# A minibinder for an elongation factor G-binding protein

The binder covers an exposed strand near the N-terminus of its target, an elongation factor G-binding protein from Planococcaceae, and reaches across two nearby helices. All structures and binding outcomes here come from computer prediction, not laboratory experiment.

Target sequence: MNREITWEIRYNRVRKGDYPMEFLTVANYRLLTKQTTKLLNALTTSKDKDVIGAVKGLIETELRTALPESQETQSIVDQVNEITDRTHADLFLHAVKAYVIPFHAPEAEDLKRLFKKEKRLQIPPLTSYDWKEVSYFSWKDSGTHRQYFVLEQDGKWQTLQGVTKTDTVKGVCRICRQHTLVNLFTATVKGKTEDAFTSYSHYICEDPAVCNTNLDNYEQITTFVEENRKQK

Starting binder, 80 residues: EEGEVATYRVTLRVDDDNLSPELRELIAEGEELRAAGVLDGSDFADLSPEDRRRVFRVLSKAALYARGKPEPLPPEMLVN

Computed backbone of the complex, before any changes:
């Protein structure tokens, strides 16, 4: 026998140009995701209240150190430690995503200007990306083995390009610092790929989407791009 | 129009002949909050921090059982 149950709650909608809804970076969101998973793992492996309390304390400290200081952030931090199961966590993280600043999605014309020396720049389908999951935009051209990087800092586009070897190994990614499937990236600085500046070769995640999922500290990608760019 | 009051509503379709323990517990918790006037009788902003967390937990779980495509929980329920 089917029946329906309805519950409701009134709330004050704060909306649209009057309330800044987006204040978390994508990297902040990744950190929230990782800390939520840490709590869930602790809850499934221990019933010791002191162990759970210690984990919650570490989570709170990590989030308060990394996230912007505000009443909104404090409310979010408080709610992380109230999560009790995976279903709750998924809905919490989905709701938090509303506060994430999306990556400033480039248009194809922007990419053509940024990489104008590339005669046949192959641009992936830009409409396929969830820009609230991207801290830096990167893609590979399988025919040329080139890899391109785009990020925005202080209203300016920053770019990097180079070549990647197809061989993959398990190793530590220079960008996200996680042990993952990596391949060798070598930055291209002067018209000759083999005469690039010293120390422009690094192991990085084979899949930029995996790297973006792992990247919970935006400084790591900005540092990587600065290390590998030729100034001019 | 600024600070308009809105209503978040979720409707569960319940089959009493096939009621999981998890859904039974959710219904009990939600009905307890309704009987206390926390759900269906209060503004979210006026609730204690503890009651706001209970409401968020109940409604987020209820959305998984809702008919159709339930709206995501309002982000305003994460702050204030």
């Amino acid at each position: 026998m089917n029946r329906e149950i309805t519950w409701e709650i009134r709330y004050n909608r704060v909306r649209k140009g009057d309330y800044p809804m987006e204040f978390l970076t994508v990297a902040n969101y990744r950190l929230l995701t990782k800390q939520t998973t840490k709590l869930l793992n602790a809850l499934t492996t221990s019933k010791d209240k002191d162990v759970i309390g210690a984990v919650k304390g570490l989570i709170e400290t990590e989030l308060r150190t990394a996230l912007p200081e505000s009443q909104e952030t404090q409310s979010i931090v408080d709610q992380v430690n109230e999560i009790t199961d995976r279903t709750h966590a998924d809905l919490f993280l989905h709701a938090v995503k509303a506060y994430v600043i999306p990556f400033h999605a480039p248009e194809a014309e922007d990419l053509k200007r940024l990489f104008k020396k590339e005669k046949r720049l192959q641009i992936p389908p830009l409409t396929s990306y969830d820009w609230k999951e991207v801290s830096y935009f990167s893609w590979k051209d399988s025919g040329t083995h080139r890899q391109y990087f785009v990020l925005e800092q202080d209203g300016k586009w920053q770019t990097l390009q180079g070549v990647t070897k197809t061989d993959t190994v398990k190793g530590v990614c220079r960008i996200c610092r996680q042990h993952t499937l990596v391949n060798l990236f070598t930055a291209t600085v002067k018209g000759k790929t083999e005469d690039a500046f010293t120390s422009y070769s690094h192991y990085i995640c084979e899949d930029p989407a995996v790297c973006n999922t792992n990247l919970d500290n935006y400084e790591q990608i900005t540092t990587f791009v600065e290390e590998n760019r030729k100034q001019k | 129009e600024e600070g308009e009051v809105a209503t978040y509503r979720v409707t569960l379709r319940v089959d009493d002949d096939n009621l999981s323990p998890e859904l039974r517990e959710l219904i009990a918790e939600g009905e307890e909050l309704r009987a206390a006037g926390v759900l269906d009788g209060s503004d979210f902003a006026d609730l204690s921090p503890e009651d706001r967390r209970r409401v968020f937990r109940v409604l987020s779980k209820a959305a998984l059982y809702a008919r159709g495509k339930p709206e995501p929980l309002p982000p305003e329920m994460l702050v204030n």

The binder's first strand pairs with the target's strand, while its second helix and tail meet the target's helices. Each candidate alters the baseline, the best binder so far, and is compared with it. Changed residues always belong to the binder.

## Glu76Asp

Glu76, in the tail, touches the target's Tyr11 and Arg13 and hydrogen-bonds to its Val14 backbone. What does a shorter acid do?

Predicted binding is essentially unchanged, and the baseline stays. Asp76 keeps those contacts, so the extra length appears unnecessary.

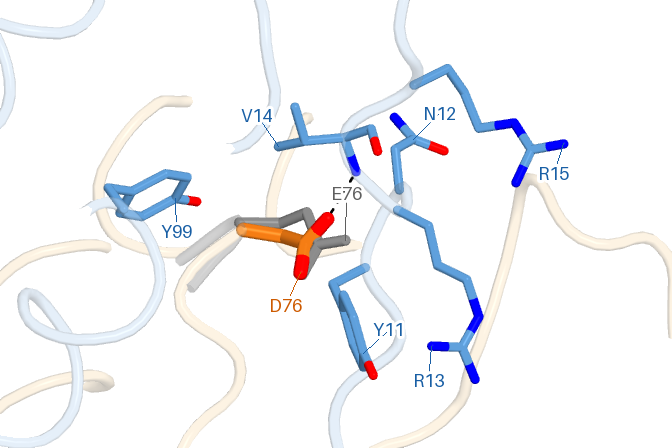
Glu76Asp near the target's Tyr11, Arg13 and Val14, with the old side chain gray, the new one orange and target residues blue. Only one of the repeated predictions is pictured each time, with dashes for its possible hydrogen bonds; a bond that most other predictions lack is treated as absent in the text.

## Glu2Gly + Leu12Tyr + Ser60Glu + Ala62Leu

Glu2 has no steady partner. Strand residue Leu12 and helix residue Ala62 touch the target's Trp7, and Ser60 meets its Leu91. How does this combination fare?

It is expected to be a weaker binder, and cannot be placed reliably on the target. Larger side chains may crowd Trp7, though no single change can be blamed.

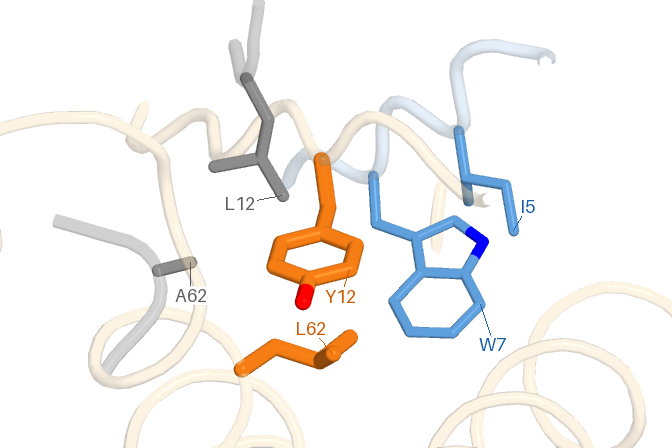
Leu12Tyr and Ala62Leu beside the target's Ile5 and Trp7.

## Glu4Ala

Glu4, just before the binder's strand, makes a backbone hydrogen bond with the target's Arg13. Does its side chain matter?

The prediction hardly moves. Ala4 keeps the bond, which needs only main-chain atoms.

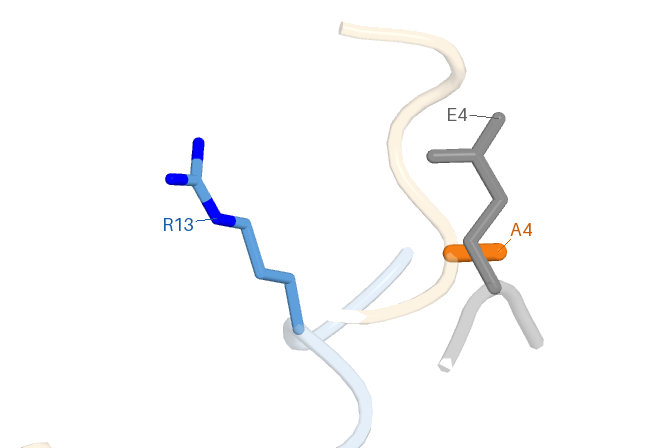
Glu4Ala beside the target's Arg13.

## Asp16Glu

Loop residue Asp16 forms a salt bridge with the target's Arg3. What follows from lengthening it?

No gain or loss is predicted. Glu16 keeps the bridge and adds a backbone bond to the target's Met1, so either acid seems to fit.

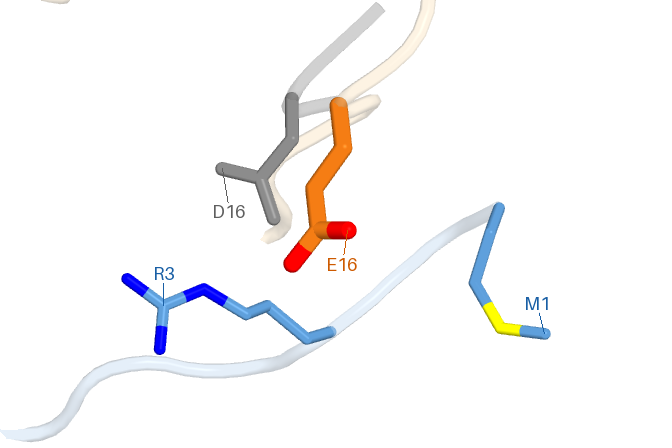
Asp16Glu with the target's Met1 and Arg3.

## Arg13Tyr

The binder's Arg13, on its strand, only grazes the target's Asn2 and Arg3. What would tyrosine do here?

Binding is expected to stay level. Tyr13 hydrogen-bonds to the target's Glu4, but the binder's Arg67 loses its salt bridge to that residue, perhaps an even trade.

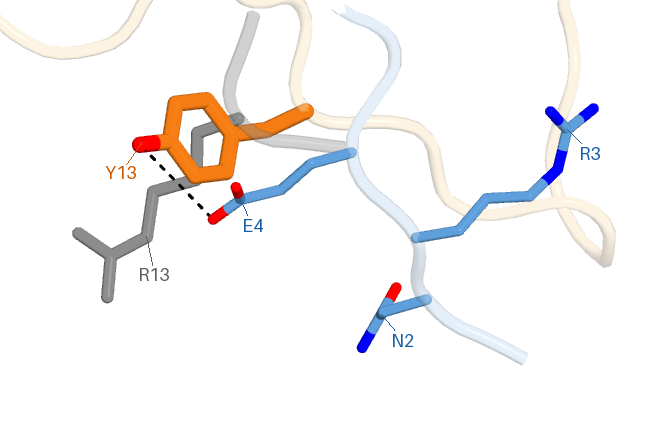
Arg13Tyr near the target's Asn2, Arg3 and Glu4.

## Leu39Tyr

Loop residue Leu39 rests against the target's Trp7. How does an aromatic ring compare?

The two are predicted to bind about equally. Tyr39 also touches Trp7, suggesting that this loop has room for either.

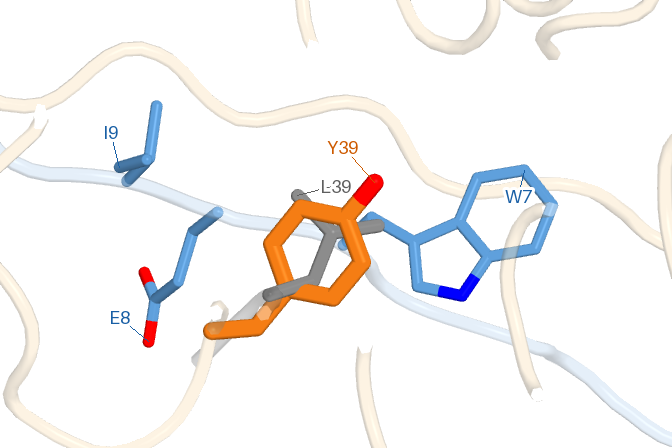
Leu39Tyr beside the target's Trp7, Glu8 and Ile9.

## Asp16Asn

Asp16 pairs its charge with the target's Arg3. What happens with a neutral amide?

The predicted effect is negligible. Asn16 hydrogen-bonds to Arg3 instead, so a polar partner appears sufficient. The starting binder remains the baseline.

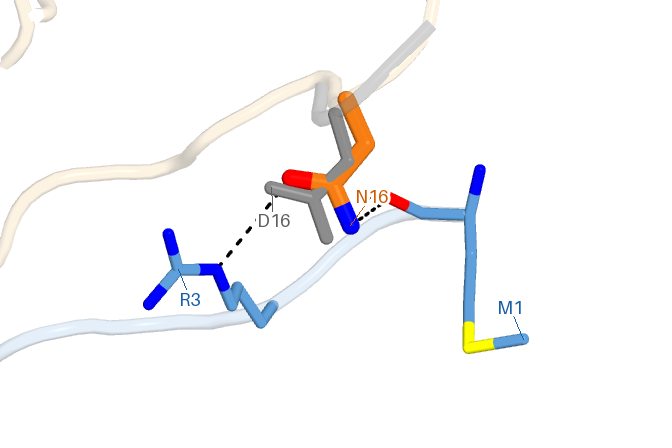
Asp16Asn near the target's Met1 and Arg3, with the old binder laid onto the new pose.

## Pro75Phe

Tail residue Pro75 touches the target's Ala98 and Tyr99. What does phenylalanine do in its place?

It is predicted to stabilize the complex and becomes the baseline. Phe75 settles among the target's Phe23, Glu72, Ile76 and Tyr99. Burying a large ring in this mostly nonpolar pocket plausibly outweighs the contacts that the binder's second helix gives up.

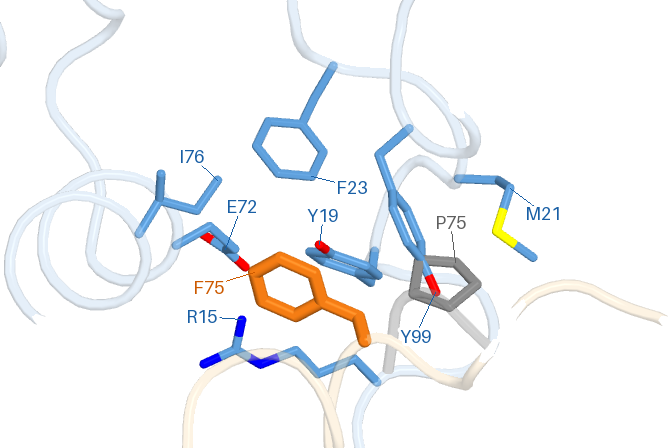
Pro75Phe among the target's Phe23, Glu72, Ile76 and Tyr99.

## Arg9Tyr + Leu64Ile + Pro74Met + Glu76Ser

Strand residue Arg9 forms a salt bridge with the target's Glu8. Helix residue Leu64 now meets the target's His94, while Pro74 and Glu76 touch its Tyr11. What do these changes do together?

The result is a large predicted loss. Tyr9 cannot make the bridge, Met74 and Ser76 find no steady partners, and Phe75 loses part of its pocket. Any of these could contribute.

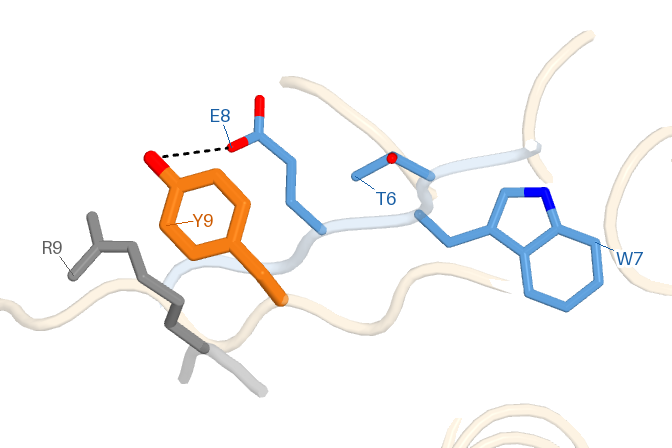
Arg9Tyr over the target's Thr6, Trp7 and Glu8.

## Phe44Ile

Loop residue Phe44 lies against the target's Ile9 and Tyr11 and bonds to its Arg10 backbone. Is isoleucine equivalent?

This candidate is expected to be a weaker binder. Ile44 keeps the backbone bond and the Tyr11 contact but misses Ile9, suggesting that the ring's reach matters. The binder's Asp43 also loses its salt bridge to Arg10.

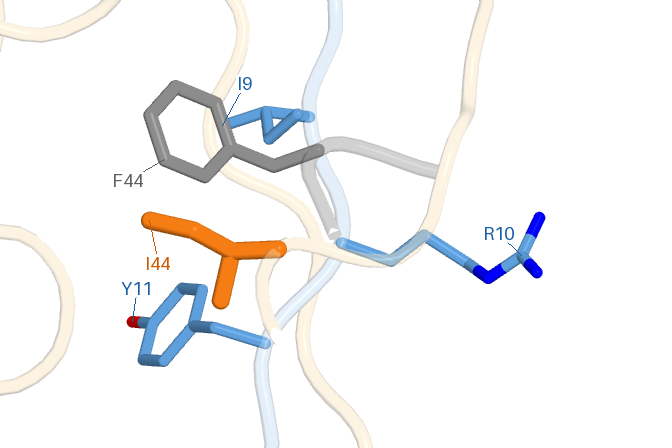
Phe44Ile beside the target's Ile9, Arg10 and Tyr11.

## Val14Leu

Val14, on the binder's strand, touches the target's Arg3 and Ile5. What difference does one more carbon make?

It is predicted to destabilize the complex greatly. Leu14 makes the same contacts, so they offer no explanation. Valine's stronger preference for strands is one possibility.

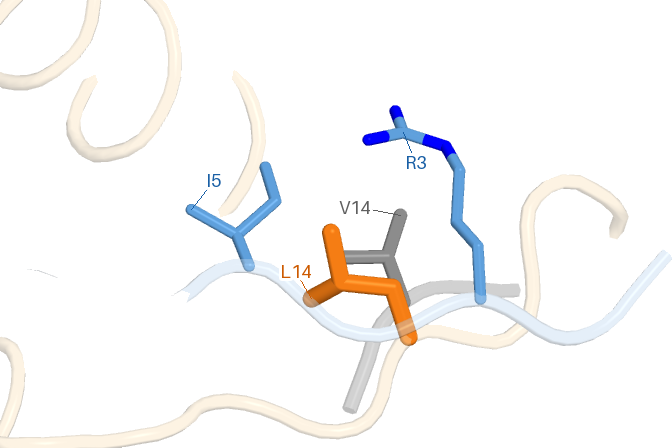
Val14Leu against the target's Arg3 and Ile5.

## Val5Gly + Arg9Phe + Arg13Trp + Arg34Leu

On the binder's strand, Val5 touches the target's Arg10, Arg9 pairs with its Glu8, and Arg13 makes little contact. Arg34, in the first helix, bonds to the target's Thr6 backbone. How does this set perform?

A much weaker binder is expected. Trp13 and Leu34 find contacts, but Gly5 loses Arg10, the Glu8 bridge goes, and the binder's Glu31 no longer bonds to the target's Trp7. Lost polar pairings and a more flexible strand may share responsibility.

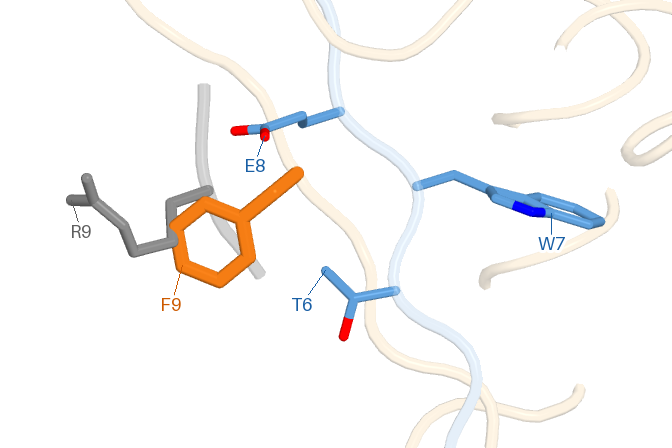
Arg9Phe over the target's Thr6, Trp7 and Glu8.

## Tyr8Gly + Asp15Glu + Asp40Asn + Ala45Gly

Strand residues Tyr8 and Asp15 meet the target's Tyr11 and Met1, respectively. In the loop, Asp40 bonds to the target's Glu8 backbone and Ala45 brushes its Asn12. What is the combined effect?

The predicted loss is large, and the binder's placement becomes uncertain. Glycine at position 8 removes a ring and may loosen the strand, but its effect is not isolated.

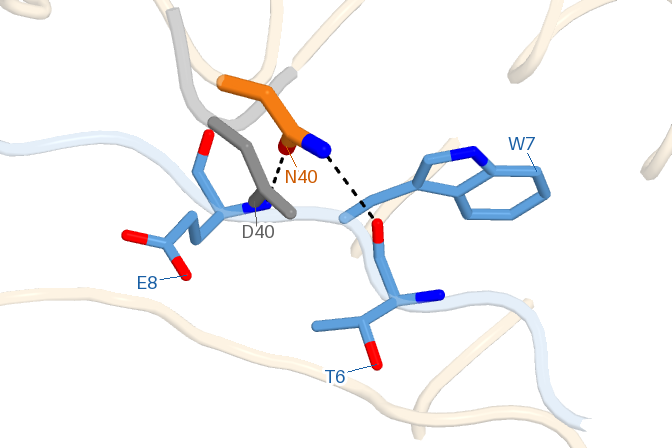
Asp40Asn near the target's Thr6, Trp7 and Glu8.

## Phe44Ser

Phe44 covers the target's Ile9 and Tyr11. What about a small polar residue?

This is a predicted loss. Ser44 adds a hydrogen bond to the target's Arg10 backbone but gives up both nonpolar contacts. Like isoleucine, it probably leaves too much surface uncovered. The baseline still carries only Pro75Phe.

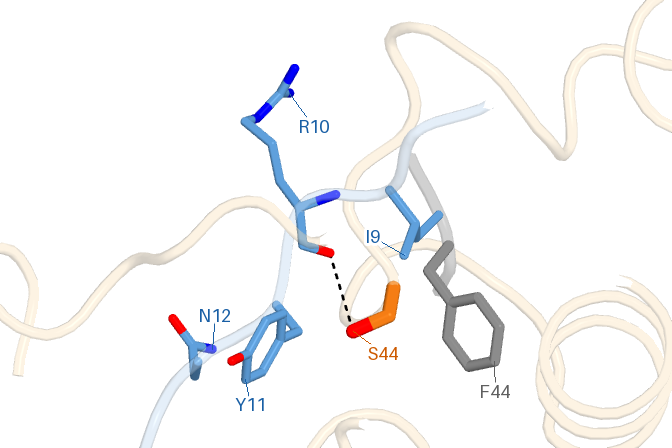
Phe44Ser beside the target's Ile9, Arg10 and Tyr11.

## Glu4Pro + Asp16Glu + Phe56Trp + Glu76Pro

Glu4 bonds to the target's Arg13 backbone, and Asp16 pairs with its Arg3. Helix residue Phe56 now touches the target's Leu91, and Glu76 meets its Tyr11 and Arg13. Where does this combination land?

It is expected to be a much stronger binder and becomes the baseline. Trp56 spans the target's Leu91, Phe92 and Ala95. Pro4 and Glu16 preserve their predecessors' contacts, while Pro76 makes almost none. Broader nonpolar coverage and proline-stiffened loops could both help, but credit cannot be assigned. Asp16Glu alone was neutral in the starting binder.

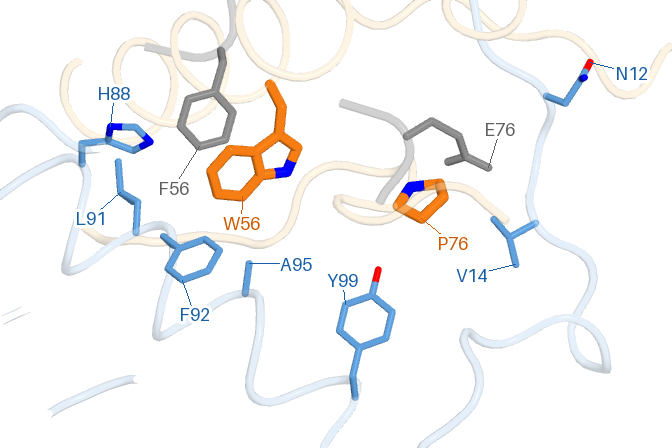
Phe56Trp and Glu76Pro with the target's Leu91, Phe92, Ala95 and Tyr99.

## Gly3Asp + Ala6Ile + Arg34Leu + Phe44Gln

Gly3 skims the target's Arg13, and strand residue Ala6 fits against its Tyr11 and Arg13. Arg34 now touches the target's Trp7, and Phe44 its Ile9. How does the complex respond?

It is predicted to be strongly destabilized, with no dependable binding arrangement. Losing Phe44 fits the earlier single changes, and Ile6 may crowd the strand pairing, though neither is tested alone here.

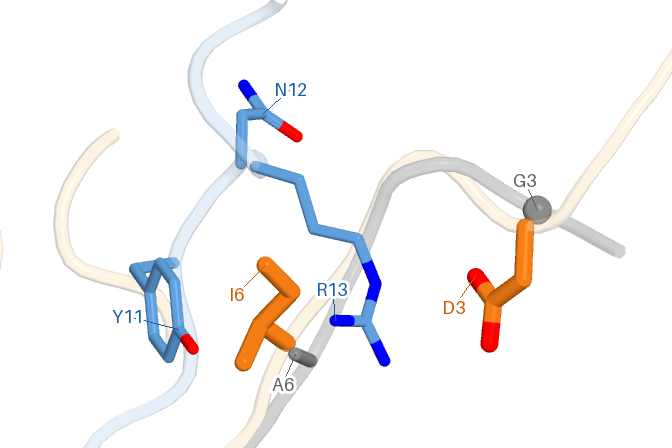
Ala6Ile and Gly3Asp near the target's Tyr11, Asn12 and Arg13, with the variant laid onto the earlier design's pose.

## Tyr8Ile + Arg34Leu + Leu39Pro + Met77Phe

Tyr8 touches the target's Tyr11. Arg34 and Leu39 flank its Trp7, with Leu39 also bonding to its Glu8 backbone. Tail residue Met77 sits among the target's Phe92, Ala95, Val96 and Tyr99. What do these replacements bring?

They bring a large predicted loss and leave the binder's position unresolved. Proline cannot donate a backbone hydrogen bond, and Phe77 may fit less easily than flexible methionine. Arg34Leu recurs among the losses, but never alone.

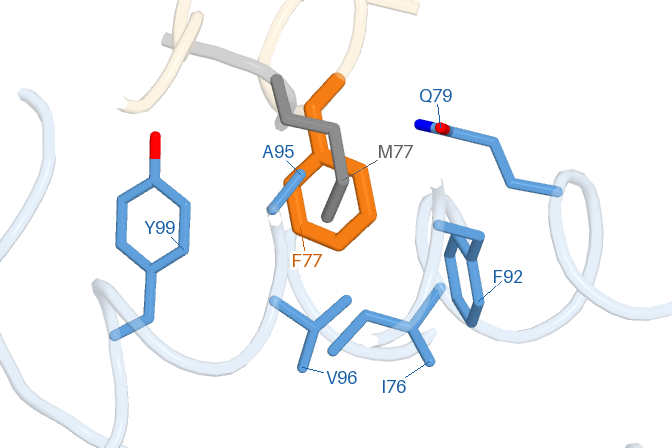
Met77Phe among the target's Phe92, Ala95, Val96 and Tyr99.

## The resulting design

The best design carries Glu4Pro + Asp16Glu + Phe56Trp + Pro75Phe + Glu76Pro. It is expected to be a much stronger binder than the start, and its interface is modelled with confidence.

Final binder: EEGPVATYRVTLRVDEDNLSPELRELIAEGEELRAAGVLDGSDFADLSPEDRRRVWRVLSKAALYARGKPEPLPFPMLVN

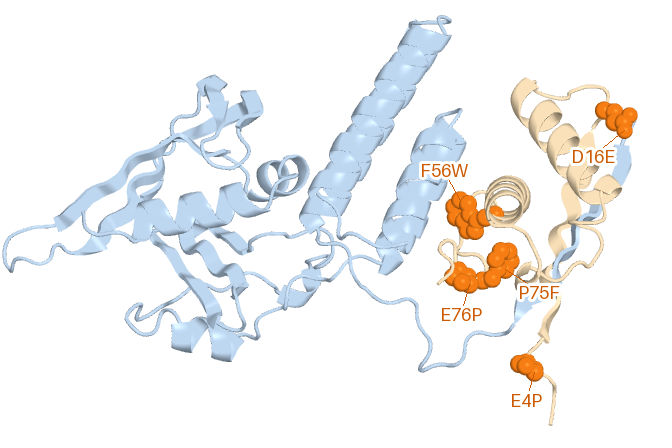
The final complex, with the target pale blue, the binder pale orange and side chains that differ from the start as orange spheres.

## What this target wants

The predictions favor a binder strand paired along the target from Arg3 to Arg13, with valine rather than leucine at binder position 14. The binder's Val10, Leu12, Leu26, Val58 and Ala62 give the target's Trp7 a nonpolar surround, and Phe44 covers the target's Ile9. Binder Arg9 complements the target's Glu8, while position 16 accepts an acid or amide opposite the target's Arg3.

On the target's helices, the predictions favor large hydrophobic side chains: the binder's Trp56 over Leu91, Phe92 and Ala95, with Met77 and Leu78 around Tyr99. The tail can rearrange. In the final model, Leu78 occupies the pocket that Phe75 first entered, and Phe75 lies against the target's Ile9 and Tyr11.

The clearest changes to avoid are shrinking Phe44 and replacing Val14 with leucine. Glycine in the binder's strand, aromatics at position 9, leucine at 34 and extra bulk at 12 and 62 are also suspect, though they were tried only in combinations.